The target is a DUF488 domain-containing protein from Natrialbaceae. Its site is a mostly helical surface, joined by loop and strand residues, that mixes aromatic and small side chains with charged ones.

Target sequence: MASGHLADTYVAALQHDLEELDPDTTLVGVVRNPTGWFHAAVDENVPELGPPEPLLESTKSAEEALKMRGFCGEGAHNAAWEEVGFETAYRAHLEESASAQDALETLEERLEAGESIALVCFENTAKKRCHRTILREYLEDG

The starting design is a 76-residue minibinder that meets the site mainly through its second and third helices: NAFLEFFEMMKQIIEDPKLKRRLMKAEKIFLAFMDEVENGELDEGEIEEGTENMMEMFRYFMKVRRRKLREEAASQ

Computed backbone of the complex, before any changes:
């Protein structure tokens, strides 16, 4: 059975990445608290696949503390990610949340039916850790 | 507004319909961002994150503009 293609990207890269994506690729945002400008960039958003609010709050607090200690923005973001155990907590969210599981099943069914999907969030993953890479791995592993 | 003037200029020099559609999408995203900043709808972190994305979009189209200007000067 031929599955659709799964990709990931972020808003600023859409200006270039769309040339390399299948023209039919659906842009699916995966952010908890989308802004209006984020909605302007994507076809839909699935907030249940964004990090849970407590994880976002603890990561933000850690990042702010690191910036006060002199870390640059990218360094503070990535160090906060490690400090709060973001990857472990996000994977637990995906596995334990019924609404996240429903969203995952829906995306998996769409891919299996041949729909190409690009997961979209805010971060340039060449510089900053982002939950979308974990989500992509989860969807690819099945 | 210098950014709006930039987008209008770029619409005049970009001929490729696919690239022009991407430019217009970028303009739409930028206008939404500016409106949300003006209306106080974004917190400080959201403004910082949006600004990073807007600047990366502008850097891309500034490279496109610079390349088009060099090509016109060289090929005329």
């Amino acid at each position: 059975m031929a599955s659709g293609h799964l990709a990931d990207t972020y808003v600023a890269a859409l200006q270039h990445d769309l040339e390399e994506l299948d023209p039919d690729t659906t842009l699916v945002g995966v952010v908890r608290n989308p802004t209006g400008w984020f909605h302007a960039a994507v076809d839909e958003n699935v907030p249940e696949l964004g990090p849970p609010e407590p994880l976002l709050e603890s990561t933000k607090s850690a990042e702010e503390a690191l910036k006060m200690r002199g870390f640059c923005g990218e360094g503070a973001h990535n160090a906060a990610w490690e400090e709060v155990g973001f990857e472990t907590a996000y994977r637990a969210h995906l596995e334990e949340s019924a609404s996240a599981q429903d969203a995952l099943e829906t995306l998996e069914e769409r891919l299996e039916a041949g729909e190409s999907i690009a997961l979209v969030c805010f971060e340039n993953t060449a510089k900053k850790r982002c939950h979308r890479t974990i989500l992509r791995e989860y969807l690819e592993d099945g | 507004n210098a950014f709006l003037e930039f987008f209008e200029m770029m619409k005049q020099i970009i001929e490729d319909p696919k690239l022009k559609r991407r430019l217009m999408k970028a303009e739409k995203i930028f206008l939404a961002f500016m409106d949300e900043v003006e209306n106080g709808e974004l917190d400080e972190g959201e403004i910082e994150e949006g600004t990073e994305n807007m600047m990366e979009m502008f850097r891309y189209f500034m490279k496109v503009r610079r390349r088009k200007l060099r090509e016109e000067a060289a090929s005329q």

All structures and binding effects here come from computation, not measurement. Edited positions always belong to the binder.

The first variant combines E to F at position 36, D to N at 43 and M to F at 54. E36 hydrogen-bonds to the backbone of target G36 and W37, D43 forms a salt bridge with target K60, and M54 rests against target W37. With these edits, the modelled complex seems far more loosely bound. No reliable pose emerges. Phenylalanine cannot replace those hydrogen bonds and asparagine lacks the charge, so either loss could contribute.

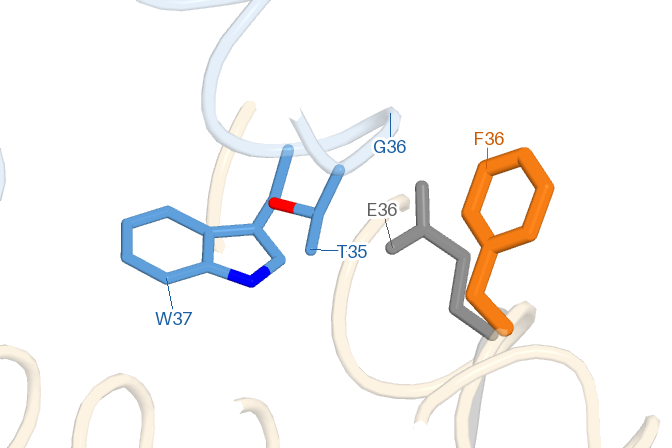
E to F at 36, laid onto the earlier pose near target T35, G36 and W37, with the old side chain gray, the new one orange and target residues blue. Each close-up shows one of several predicted models, with close polar atoms joined by dashes; the text counts only contacts that most of the models share.

Next is E to H at position 56, where glutamate hydrogen-bonds to target Y10 and lies against Y10 and A12. Affinity is expected to stay put. Histidine keeps only the A12 contact, while binder Y60 gains a hydrogen bond to target E19. Such shifts may offset each other. The starting design stays.

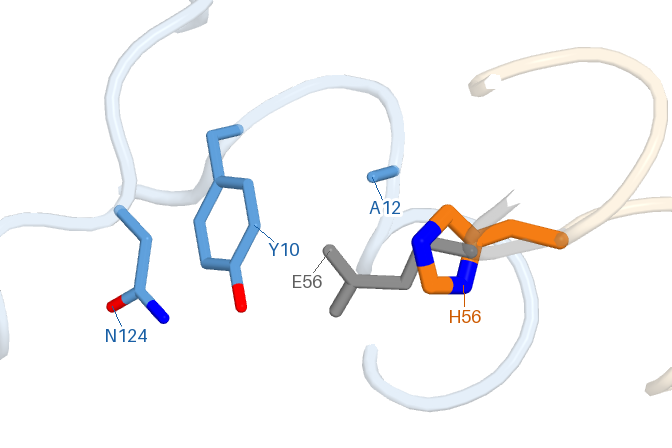
E to H at 56, with target Y10, A12 and N124.

E to M at position 36 changes just the glutamate that bonds to the backbone of target G36 and W37. Given this edit, the binder is predicted to bind far worse. The model finds no dependable pose. Methionine has similar reach but no comparable polar tip, suggesting that the hydrogen bonds anchor the binder.

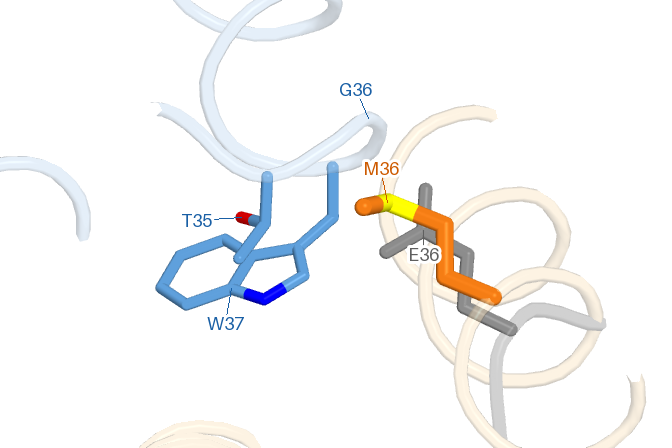
E to M at 36, laid onto the earlier pose beside target T35, G36 and W37.

E to P at position 36 replaces the same backbone-bonding glutamate. Predicted binding is far down against the best design so far. Proline makes no lasting contact, and binder K28 and I29 lose target A40 and V11, respectively. Besides removing the hydrogen bonds, proline may distort the second helix.

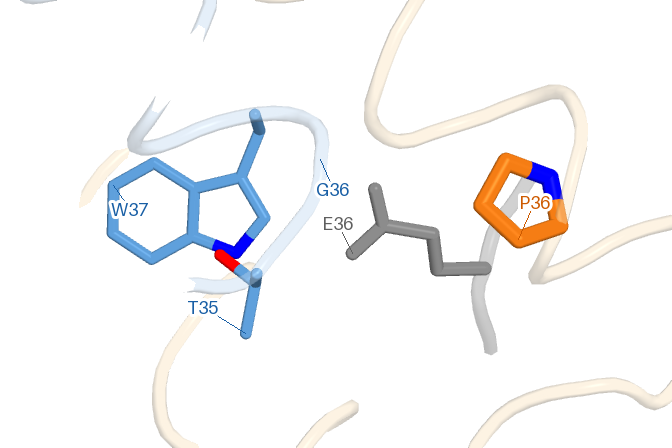
E to P at 36, with target T35, G36 and W37.

E to Q at position 46 alters a side chain lying against target T35. The computed binding outlook is positive, and this becomes the best design so far. Glutamine only grazes T35, so contacts do not explain the gain. Removing a negative charge from an acidic stretch of the binder may help.

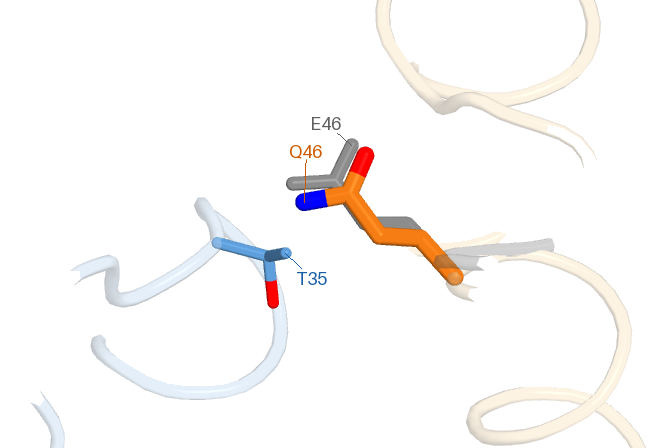
E to Q at 46, beside target T35.

E to H at position 49 replaces a glutamate that touches target F122 and sits near the like-charged E123. The modelled complex seems just as tightly bound. Histidine keeps F122 and hydrogen-bonds to E123, but binder E52 now lies near E123, so the repulsion may simply have moved. The edit is not kept.

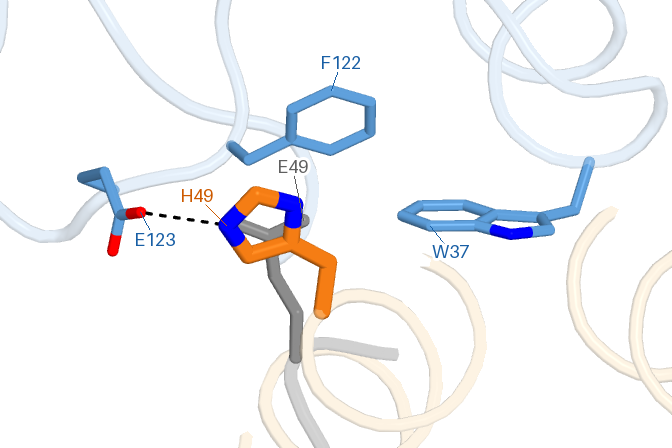
E to H at 49, with target W37, F122 and E123.

Another variant has R to T at position 22, F to T at 33 and G to L at 50. In the best design so far, R22 touches target L18, F33 lies against target W37, and G50 just brushes that ring. Affinity is expected to fall sharply. The binder has no convincing pose. Losing an aromatic partner for W37 or crowding it with leucine are both plausible causes.

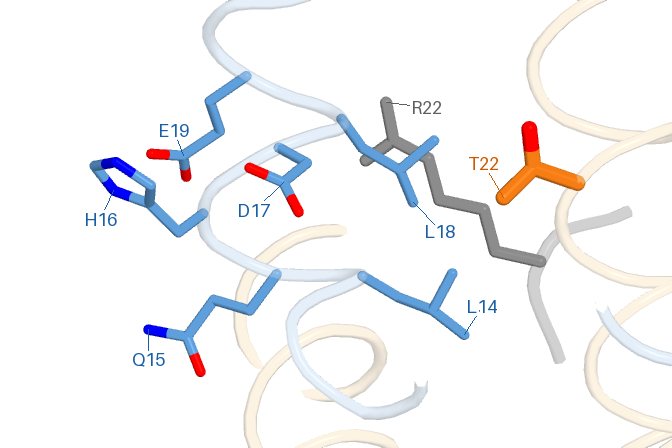
R to T at 22, with target L14 through E19.

F to Y at position 33, E to Q at 36 and D to S at 43 come together. F33 contacts target W37, E36 bonds to the target backbone, and D43 pairs with target K60. With these edits, the binder is expected to bind far worse. Tyrosine still meets W37 and glutamine keeps the backbone bonds, but serine loses the salt bridge and binder I29 slips off W37. Those losses may matter, as may weaker hydrogen bonding from an uncharged glutamine.

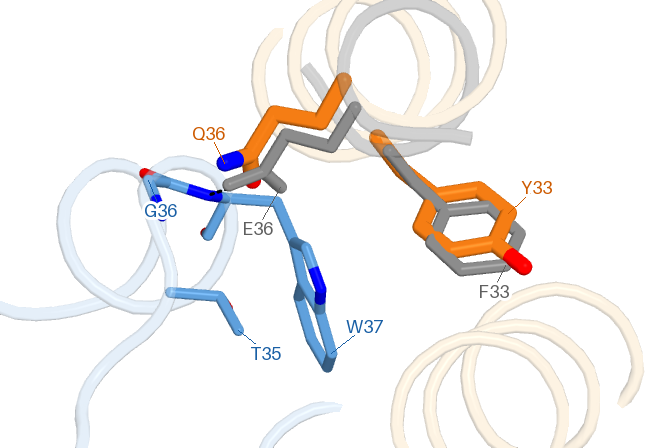
E to Q at 36 and F to Y at 33, with target T35, G36 and W37.

A to T at position 32 enlarges a small residue resting on target W37. Predicted binding is flat against the best design so far. Threonine also reaches target G36, apparently fitting without adding much. Alanine stays.

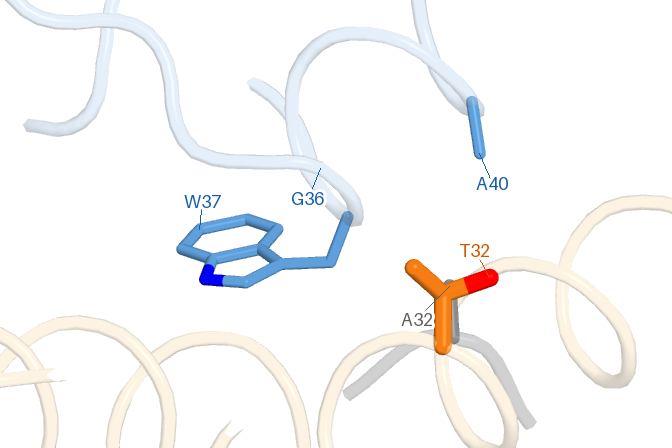
A to T at 32, with target G36, W37 and A40.

The next edits are R to S at position 22, E to I at 49 and Y to F at 60. R22 touches target L18, E49 sits by target F122 and E123, and Y60 lies against target Q15 and H16. The predicted outlook is positive, and all three edits carry forward. Serine meets Q15, isoleucine rests on F122, and phenylalanine keeps tyrosine's contacts. A hydrophobic side chain may suit F122, since removing the charge with histidine was not enough, but no edit can be credited separately.

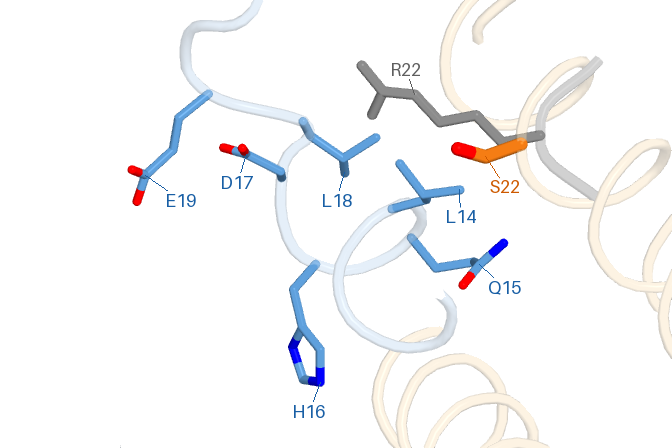
R to S at 22, with target L14 through E19.

K to A at position 18 joins E to R at 36 and F to L at 60. K18 grazes target E19, E36 holds the backbone of target G36 and W37, and F60 covers target Q15 and H16. The modelled complex seems far more loosely bound. No trustworthy pose appears. Arginine cannot accept hydrogen bonds as glutamate does, a likely cause, though losing the ring at 60 may contribute.

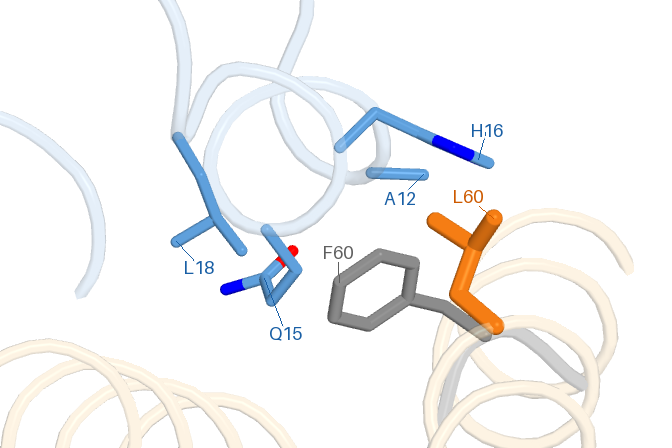
F to L at 60, laid onto the earlier pose near target A12, Q15, H16 and L18.

E to D at position 41 shortens a loop residue with no consistent target contact. Affinity is expected to be unchanged. Aspartate keeps the charge and also stays clear of the target, which likely explains the indifference. The edit is dropped.

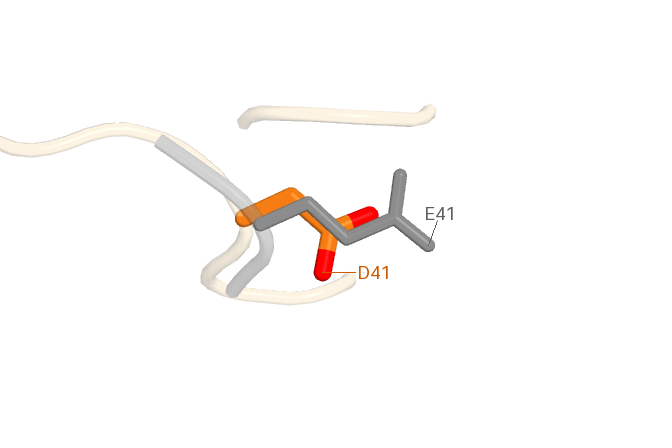
E to D at 41, with no target residue close enough to draw.

A further variant has F to W at position 33, E to Q at 56 and F to H at 61. F33 meets target W37, E56 bonds to and lies against target Y10, and F61 rests on target Q15. Given these edits, the binder is predicted to bind worse. Tryptophan keeps W37, glutamine retains the Y10 bond but not the packing, and histidine hydrogen-bonds to Q15. Since histidine at 56 lost Y10 at no apparent cost, the bulkier ring at 33 or smaller one at 61 may be responsible.

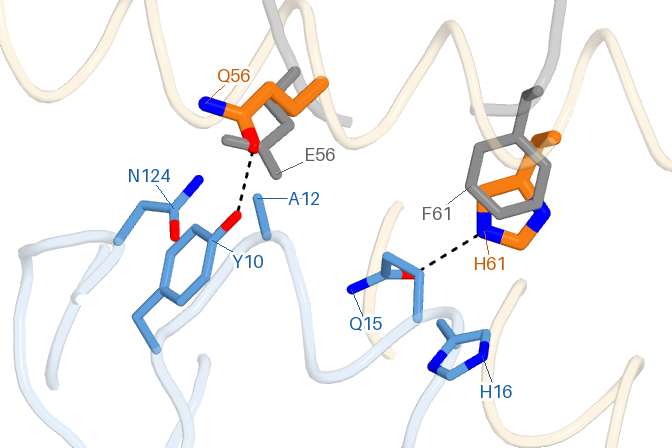
E to Q at 56 and F to H at 61, with target Y10, A12, Q15, H16 and N124.

K to R at position 18, L to Y at 42 and F to N at 61 alter residues that graze target E19, touch target T35 and rest on target Q15, respectively. Predicted binding is far down. Arginine still only skims E19, tyrosine adds a hydrogen bond to the backbone of target G36, and asparagine bonds to Q15, while binder M57 loses Q15. The new bonds may not make up for reduced packing around Q15.

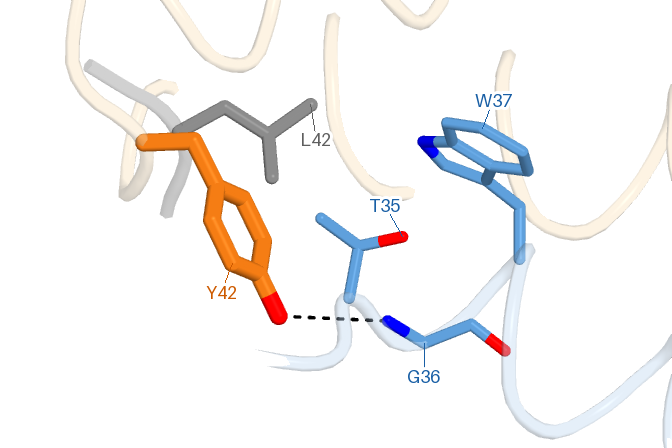
L to Y at 42, with target T35, G36 and W37.

S to E at position 22 comes with I to T at 29 and A to R at 32. S22 touches target Q15, I29 nestles among target V11, W37, A40 and A41, and A32 meets W37. The computed outlook is strongly negative. Glutamate adds target L18 and arginine adds target G36, but threonine keeps only W37. Leaving that hydrophobic patch uncovered is a plausible cause, though the edit is not tested alone.

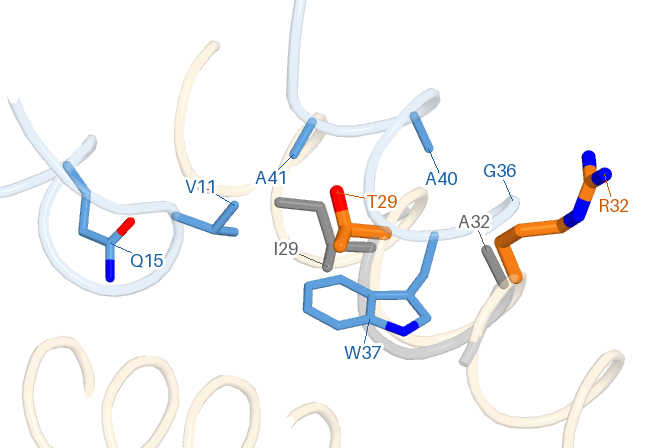
I to T at 29 and A to R at 32, with target V11, W37, A40 and A41.

E to Q at position 36 is now combined with N to Y at 53 and F to I at 60. E36 bonds to the backbone of target G36 and W37, N53 to that of target A12 and F122, and F60 covers target Q15 and H16. The modelled complex seems far more loosely bound. Its pose is uncertain. Glutamine kept its bonds earlier, so a tyrosine too bulky for asparagine's place, or the missing ring at 60, may account for the lost pose.

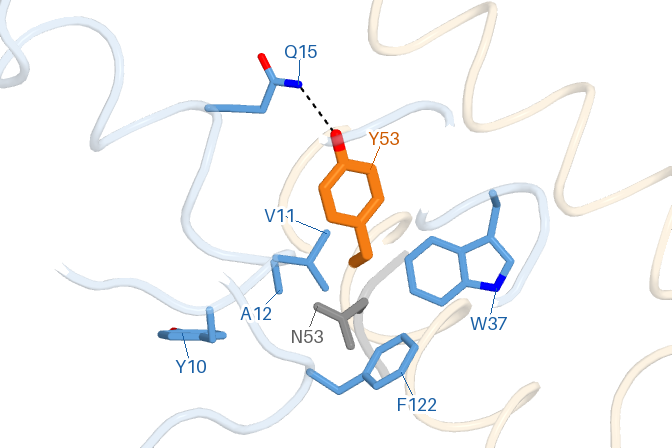
N to Y at 53, with target Y10, V11, A12, Q15, W37 and F122.

A to T at position 32 returns alongside R to A at 59 and F to W at 61. A32 touches target W37, R59 has no regular partner, and F61 rests on target Q15. Affinity is expected to increase, and these edits are kept. Threonine adds target G36, A59 stays clear of the target, tryptophan hydrogen-bonds to Q15, and binder E56 gains a bond to target N124. Histidine and asparagine at 61 also bonded to Q15 in variants predicted to be weaker, so tryptophan's size may matter. Threonine alone was neutral earlier, and the credit remains shared.

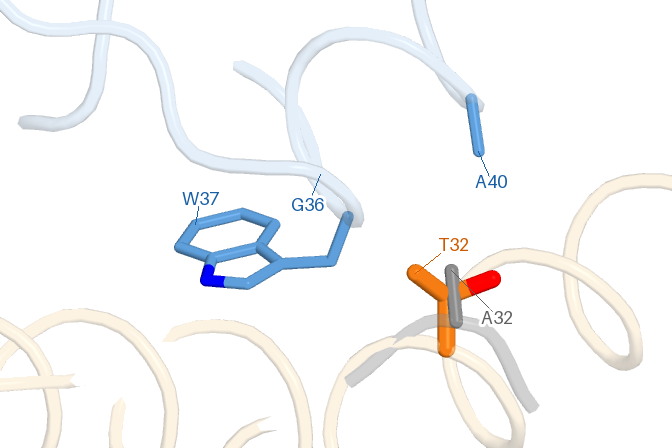
A to T at 32, with target G36, W37 and A40.

This variant is the best overall, with a confidently modelled interface and far better predicted binding than the start. It carries S22, T32, Q46, I49, A59, F60 and W61.

Final sequence: NAFLEFFEMMKQIIEDPKLKRSLMKAEKIFLTFMDEVENGELDEGQIEIGTENMMEMFAFWMKVRRRKLREEAASQ

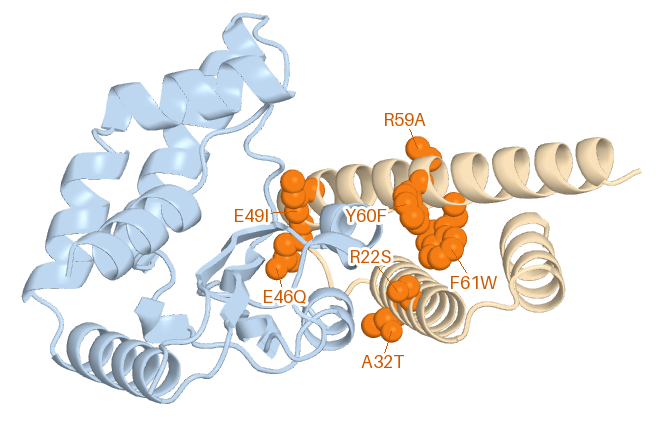
The final complex, with the target pale blue, the binder pale orange and side chains that differ from the start as orange spheres.

The predictions most clearly favor glutamate at binder position 36, bonding to the backbone of target G36 and W37, and neutral glutamine over glutamate at 46. Evidence from combined edits favors hydrophobic I29 and F33 around target W37, a small residue at 32, isoleucine at 49 against target F122, and large aromatics at 60 and 61 by target Q15. It also supports keeping compact, polar N53 against the target backbone and acidic D43 opposite target K60. Histidine at 56 and aspartate at 41 appear tolerated. The predictions argue against methionine or proline at 36 and, less directly, against shrinking 29, 33, 60 or 61, adding bulk at 50 or 53, and trading packing for extra hydrogen bonds.